Side-chain substitutions in a nanobody against a Burkholderiaceae ferredoxin

The site on this Burkholderiaceae ferredoxin posed a problem of mixed chemistry. Aromatic and aliphatic side chains from strands, helices and loops lay among charged and hydroxyl groups, so a binder had to cover nonpolar surface without leaving buried polar groups unpaired. All structures and binding effects described here came from computational prediction, not from laboratory measurement.

Target sequence: MYIILTSKPGQYRSEATDGIEPVEVHDYFYGERHVAVFVVAAIRGDAKVKIVDDDSPTTVNLVPTKFFEHFSSVPDALRSIQDLAGHGHTDARVVRRPAAHAQ

Starting nanobody sequence: QVQLVESGGGVVQPGRSLRLSCAASGFTYNLKEMGWYRQAPGKQRELVASIDILVDPTNYADSVKGRFTISRDNSKNTMYLQMNSLKPEDTAVYYCATTLLFSRPGLYYWGQGTQVTVSS

Predicted structure:
Amino acid sequence: MYIILTSKPGQYRSEATDGIEPVEVHDYFYGERHVAVFVVAAIRGDAKVKIVDDDSPTTVNLVPTKFFEHFSSVPDALRSIQDLAGHGHTDARVVRRPAAHAQ
Amino acid sequence: QVQLVESGGGVVQPGRSLRLSCAASGFTYNLKEMGWYRQAPGKQRELVASIDILVDPTNYADSVKGRFTISRDNSKNTMYLQMNSLKPEDTAVYYCATTLLFSRPGLYYWGQGTQVTVSS
């Protein structure tokens, strides 16, 4: 099973913990702005996503993966990311990061 | 998880203005979209205005275009609906709502609603 982790540059980041393995990283742009980072990650069993606020880095939220949409395959997760960019936004783009920087 | 509290409703005469506020608290990360909905007596709840956090475009119901403006103050985690040139048909309970990016399908968070009444 796969989930999608979201980070927003300058606002917050989502980090994988034990039981979550990042597979692919996609950058979301609107025009020239880097708006979000999406990480497709494999999960097994119950796990938690660590969310860290950039303005309050000592404030940490652990969010159970059961609250995330689960995808049965990486292509299904990628389709969901691409659909987000295609909601009538001509300036929105998703760019896959090279595998050497998957995080 | 996310808690939404609306305020700013009231009773006003046609042609007047109101500003609704929606304060978000709790887990407010991963917001995909925030919006204002309304439900008049005997009618279905309908979208009034929404703002997409990942992109700039806002959406408005045709019946409110040019009269209503949605905006957001990130420093206060608060969304606003400025309602100008109010008409009797704008009478409804107004709700703010949100969902999270890549959350479990059907997971929406709603406020309690605030009454807006436009009458002579």

Numbering is sequential along each chain, not by an antibody scheme, and residues belong to the binder unless assigned to the target. At the start, CDR1 lay near target Y12 and I51, CDR2 against target Y28, and CDR3 against target F38, F67 and L84. Each mutant was compared with the baseline, the best design up to that point.

(1) Introduced into the starting design, V55→T and L101→S impaired predicted binding. V55 in CDR2 had touched target Y28, Y30 and H89, and L101 in CDR3 had touched target L84. The mutant could not be placed reliably. Hydroxyl groups may have suited these contacts poorly, but the two effects were not separated.

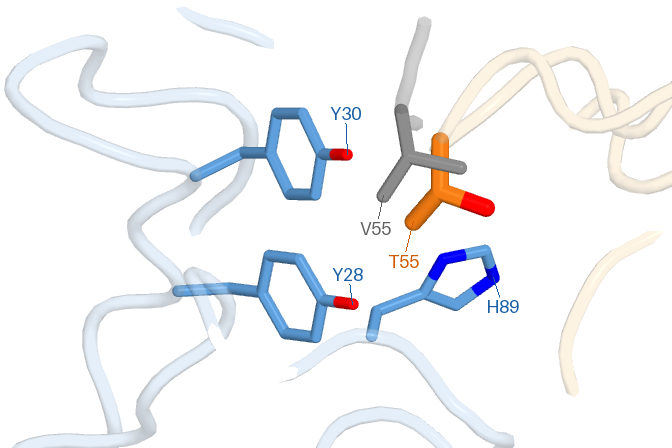
V55→T near target Y28, Y30 and H89, with the old side chain gray, the new one orange and target residues blue. These views use one predicted model apiece and draw its polar contacts as dashes; the text goes by what most predictions agree on, which may be fewer bonds.

(2) For N30→S in CDR1, the prediction was essentially no effect. N30 had rested against target Y12 and hydrogen-bonded to it, whereas serine bonded to target D53. One polar contact apparently compensated for the other, and N30 was kept.

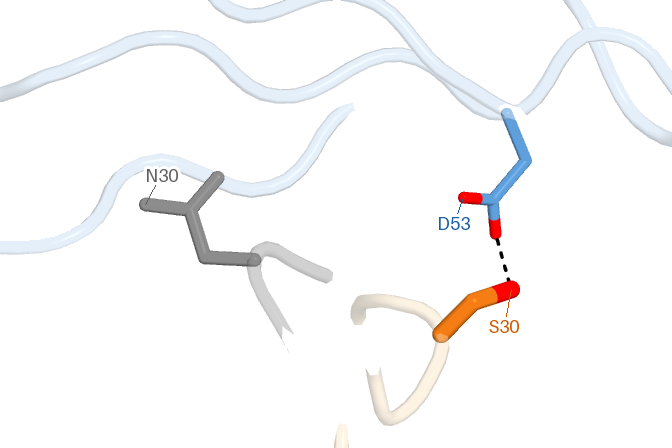
N30→S beside target D53, with the old binder laid onto the new pose.

(3) F102→L in CDR3 read as a probable loss in computed affinity. F102 had sat among target I4, F38, S80, I81 and L84, with a main-chain hydrogen bond to target E69. Leucine gave no dependable binding geometry, suggesting that this largely nonpolar pocket was better matched by the larger, flat ring.

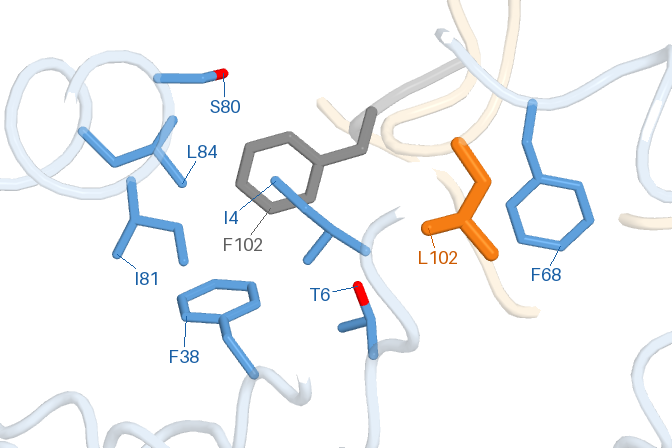
F102→L among target I4, F38, S80, I81 and L84.

(4) Following N30→S and S103→H, the nanobody was predicted to bind about as strongly as before. S30 only grazed target Y12, without the former hydrogen bond. In CDR3, histidine settled against target F67 and F68, which serine had scarcely reached. The added ring contact brought no evident net benefit, and neither substitution was retained.

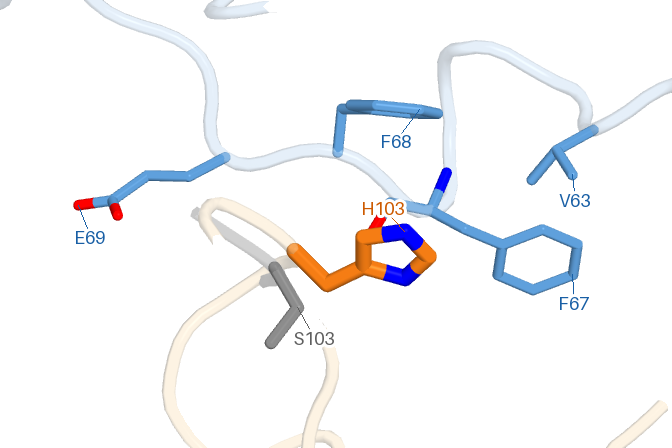
S103→H near target V63, F67, F68 and E69.

(5) Y29→V and P57→Y were assessed together, and the verdict was a predicted gain. In CDR1, valine kept contact with target Y12 but gave up tyrosine's hydrogen bond to target D53. In CDR2, Y57 met target H89, as proline had. L54 left target L84 and gained a backbone hydrogen bond to target K8, perhaps because removing proline let the loop adjust. Neither substitution could be credited alone, and both entered the baseline.

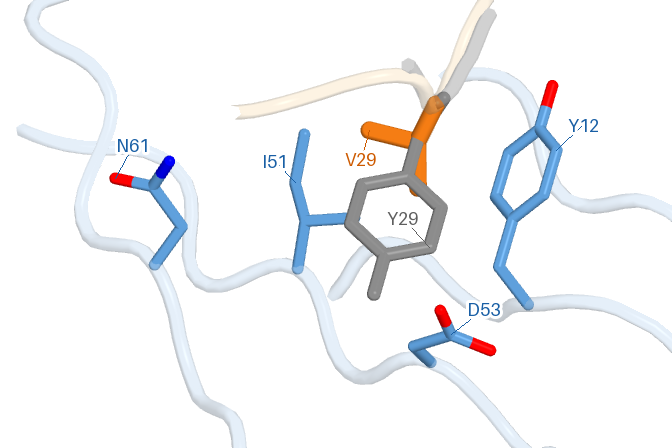
Y29→V near target Y12, I51, D53 and N61.

(6) When edited by L54→I and F102→L, the baseline was expected to bind far less strongly. Besides its bond to target K8, L54 in CDR2 had contacted target Y28 and V35, while F102 had occupied the nonpolar pocket. No credible complex emerged. F102→L had already been unfavorable alone, so the share due to isoleucine was unclear.

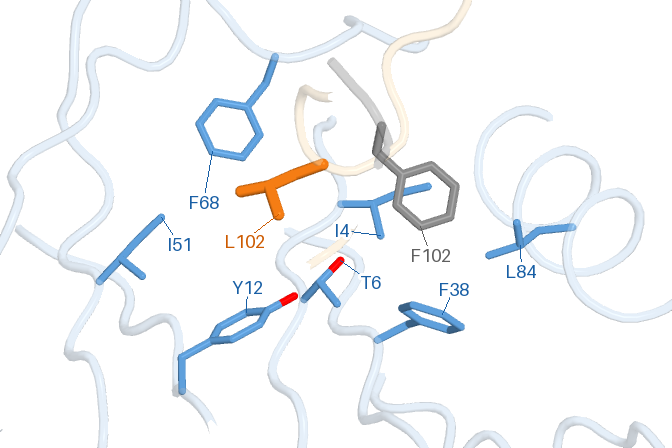
F102→L near target I4, F38 and L84, with the mutant laid onto the earlier design's pose.

(7) Placed in the baseline, V55→P and R104→S severely impaired modelled binding. V55 had lain against target Y28, Y30 and V35, and R104 in CDR3 against target F67, with a hydrogen bond between their backbones. The mutant's position was uncertain. Proline may have distorted CDR2, or serine may have offered too little surface.

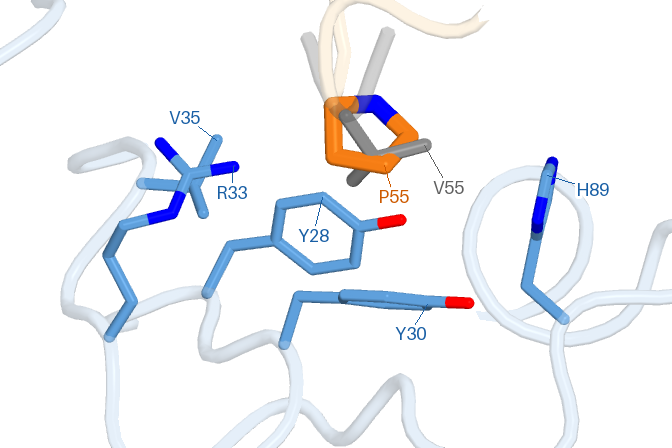
V55→P near target Y28, Y30, R33, V35 and H89.

(8) For L54→V with F102→Y, the prediction was strongly unfavorable, and no reliable arrangement was found. Valine shortened the side chain facing target Y28 and V35, while tyrosine brought a hydroxyl to the ring beside target I4 and F38. Lost packing or a buried polar group could each have contributed.

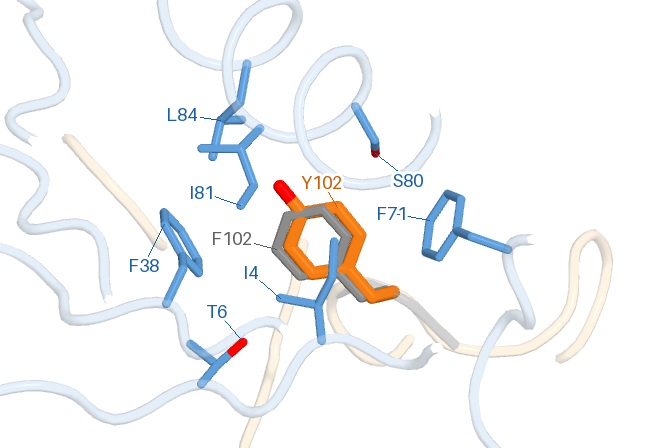
F102→Y among target I4, F38, F71, I81 and L84.

(9) D52→L in CDR2 read as a probable gain in computed affinity. Aspartate had made no persistent contact, whereas leucine reached target H87. K32 also gained contact with target L84, and L54 with target K8 and A36. Replacing a carboxylate with a more easily buried side chain plausibly let the loops sit closer. L52 was carried forward.

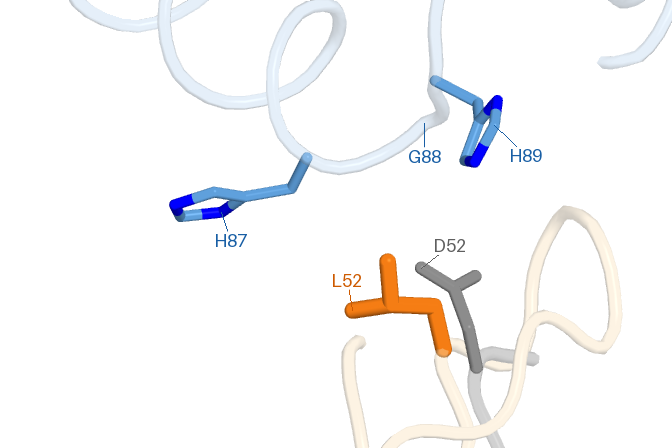
D52→L beside target H87, G88 and H89.

(10) Following N30→W and K32→I in CDR1, predicted binding was much weaker. Position 30 moved from target Y12 to target V63, and position 32 from target L84 to target Y12, while F27 lost target I51. The more hydrophobic pair seemed to rearrange the loop's contacts instead of reinforcing them.

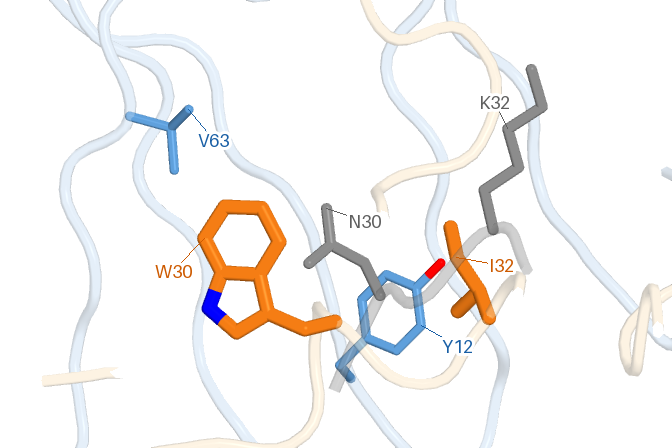
N30→W and K32→I near target Y12 and V63, with the old binder laid onto the new pose.

(11) V55→K and Y57→N were assessed, and the verdict was a large predicted loss. Lysine exchanged valine's contacts with target Y28, Y30 and V35 for target T90 and a hydrogen bond to the backbone of target L84. Asparagine lost target H89 and found no lasting partner. L52 also left target H87, and L54 lost its bond to target K8, suggesting a general loosening of CDR2.

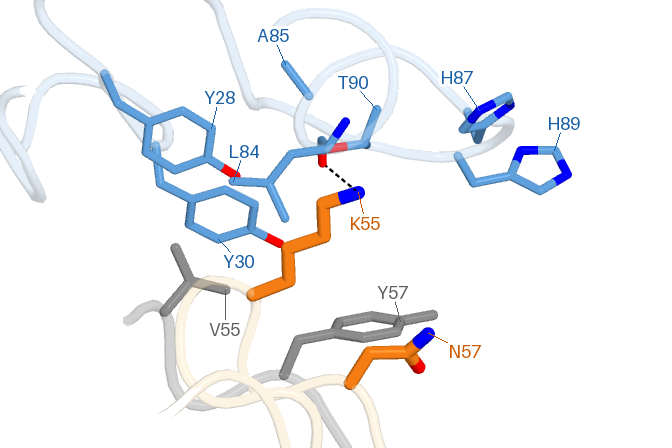
V55→K and Y57→N near target Y28, Y30, L84, H89 and T90.

(12) When edited by F102→Y and P105→L, the nanobody was expected to bind far less strongly. F102 had filled its pocket and P105, also in CDR3, had leaned on target E69, but the mutant could not be positioned with confidence. A poorly tolerated hydroxyl would fit both mutants containing Y102, although each carried a second substitution.

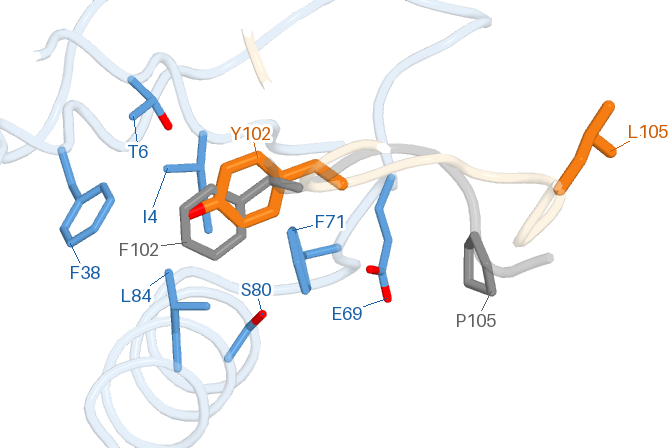
F102→Y and P105→L near target I4, F38, E69 and L84.

(13) Swapped into the baseline, F27→K and F102→W impaired predicted binding. Tryptophan preserved the pocket contacts and added a hydrogen bond to target T6. In CDR1, lysine kept neither of the contacts F27 had made with target I51 and N61. That loss may have been the main cost, but a penalty from the larger ring at position 102 could not be excluded.

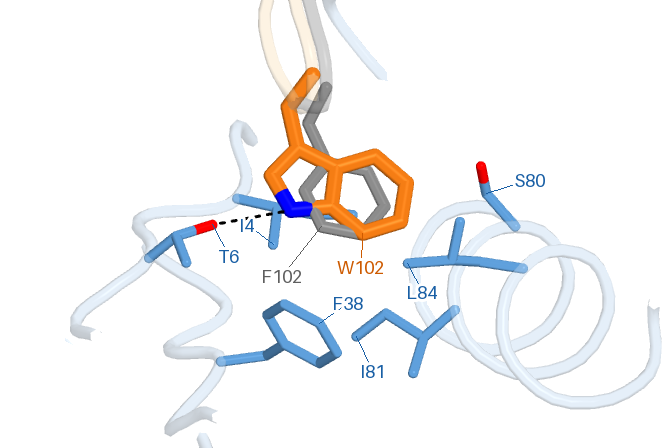
F102→W among target I4, T6, F38, S80, I81 and L84.

(14) For V55→E with P105→H, the prediction was favorable. Glutamate stayed against target Y28 and Y30, added a hydrogen bond to the former, and bonded through its backbone to target R33. Its methylenes probably preserved packing while its carboxylate accepted the tyrosine hydroxyl's hydrogen bond. H105 lost proline's contact with target E69. The binder shifted, bringing F27 to target F67, V29 to target I51, and N30 into a hydrogen bond with target T6. Both substitutions joined the baseline.

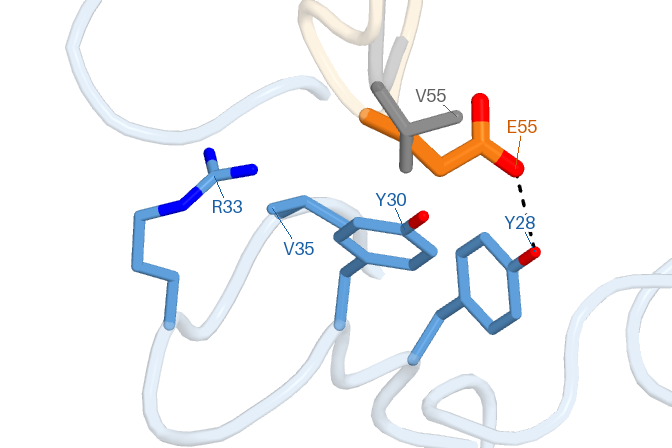
V55→E beside target Y28, Y30, R33 and V35.

(15) L54→W read as a probable large loss in computed affinity. Leucine had by then been surrounded by target T6, K8, Y28, A36 and F38, with its backbone bonded to target K8. Tryptophan yielded no trustworthy complex, most likely because the indole was too bulky for this recess.

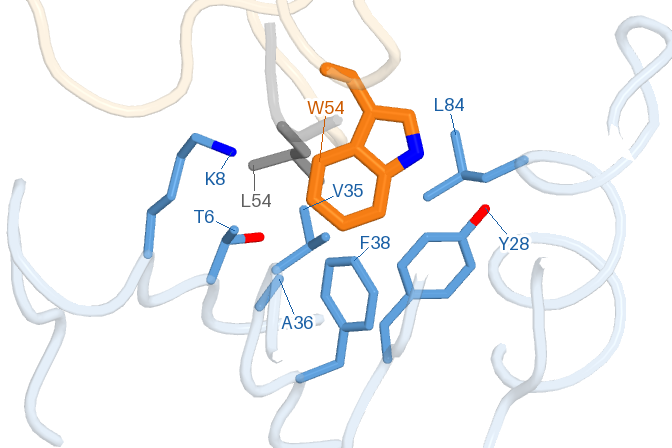
L54→W among target T6, K8, Y28, A36 and F38.

(16) Following V29→I and I53→E, modelled binding was much weaker. V29 had contacted target I51, and I53 in CDR2 had only brushed target K8. The mutant's placement was unresolved, and these sparse contacts did not explain so large a loss.

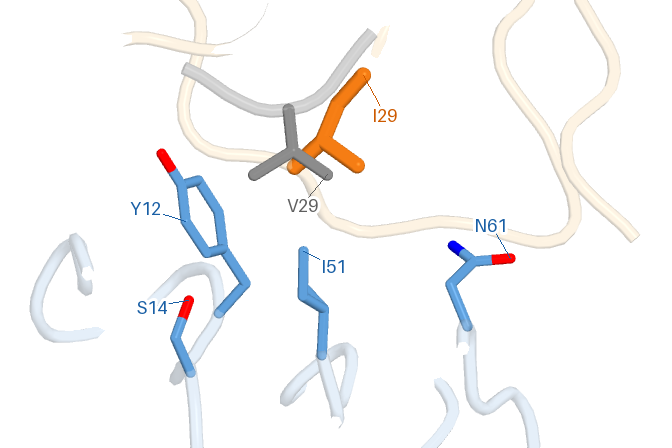
V29→I near target Y12, S14, I51 and N61.

(17) The reversion E55→V was assessed, and the verdict was a large predicted loss. Valine still touched target Y28 and Y30 and kept the backbone bond to target R33, but the hydrogen bond to target Y28 disappeared. So did a salt bridge between D56 and target K8, and F27 and V29 returned to their earlier partners. Because H105 remained, this mutant isolated the value of glutamate, which appeared to stabilize the shifted arrangement.

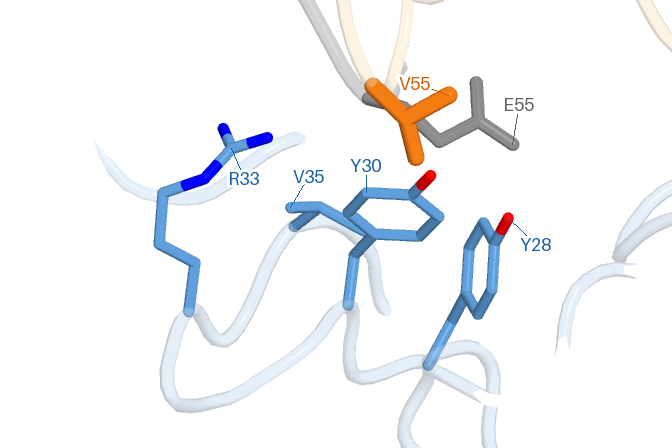
E55→V beside target Y28, Y30, R33 and V35.

(18) When edited by L52→M and L54→I, the baseline was expected to bind far less strongly. L52 had come to rest on target H89, whereas methionine found no stable partner. Isoleucine kept the backbone bond to target K8 and touched target V35, but no longer reached target T6 or F38. Shape therefore seemed to matter beyond hydrophobicity at one or both positions.

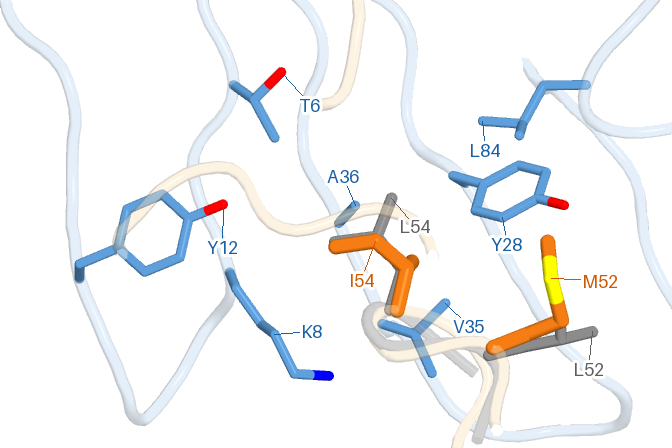
L54→I and L52→M near target T6, K8, Y28, V35 and A36.

(19) Introduced into the baseline, V29→S and E55→V greatly impaired predicted binding. Position 29 moved from target I51 to target Y12, and V55 lay against target Y28 and Y30 without either of glutamate's hydrogen bonds. N30 again lost its bond to target T6. The reversion alone had been very costly, so the effect of serine remained unknown.

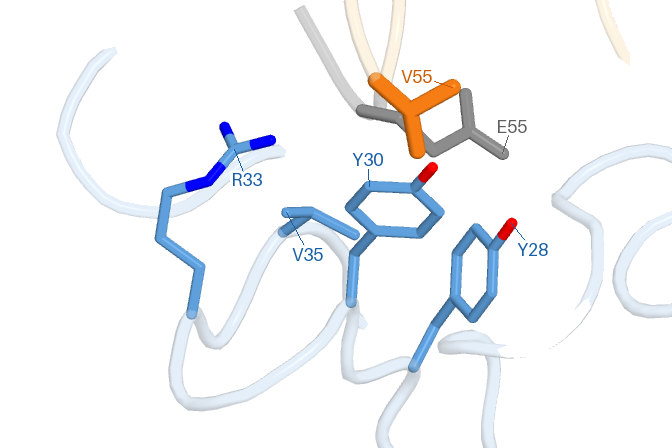
E55→V near target Y28, Y30, R33 and V35.

The best design was mutant 14, which carried Y29→V, D52→L, V55→E, P57→Y and P105→H. It was predicted to bind far better than the starting nanobody, and its interface was modelled with confidence.

Final sequence: QVQLVESGGGVVQPGRSLRLSCAASGFTVNLKEMGWYRQAPGKQRELVASILILEDYTNYADSVKGRFTISRDNSKNTMYLQMNSLKPEDTAVYYCATTLLFSRHGLYYWGQGTQVTVSS

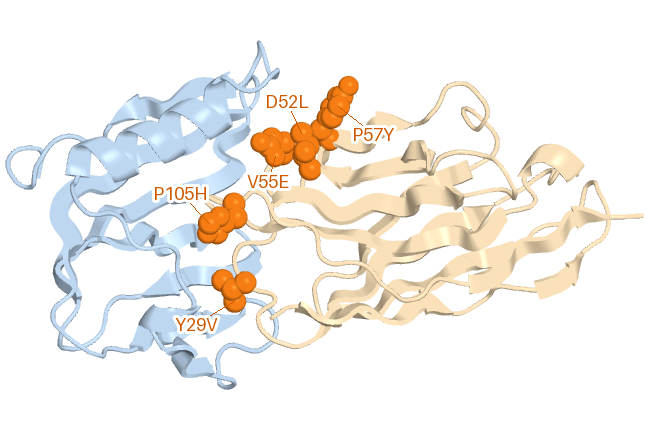
The whole final complex, with the target pale blue, the binder pale orange and side chains that differ from the start as orange spheres.

Overall, the predictions favored an interface built on two closely fitted nonpolar side chains and one acidic one. These were phenylalanine at position 102, in the pocket lined by target I4, F38, F71, S80, I81 and L84; leucine at 54, between target T6, K8, Y28, A36 and F38; and glutamate at 55, lying against target Y28 and Y30 and hydrogen-bonding to the former. Leucine was also preferred to aspartate at 52, beside the target loop bearing H89. Each of these preferences was supported by a single substitution.

Less directly supported were the nonpolar contacts of F27 with target V63, F67 and F68, V29 with target I51, Y57 with target Y30, and L101 with target L84. The same applied to the salt bridges from D56 to target K8 and R33 and from R104 to target E69. The predictions argued against leucine at 102, tryptophan at 54 and a return to valine at 55. On the evidence of paired substitutions only, they also disfavored tyrosine at 102, β-branched residues at 54, lysine at 27, and lysine, proline or threonine at 55.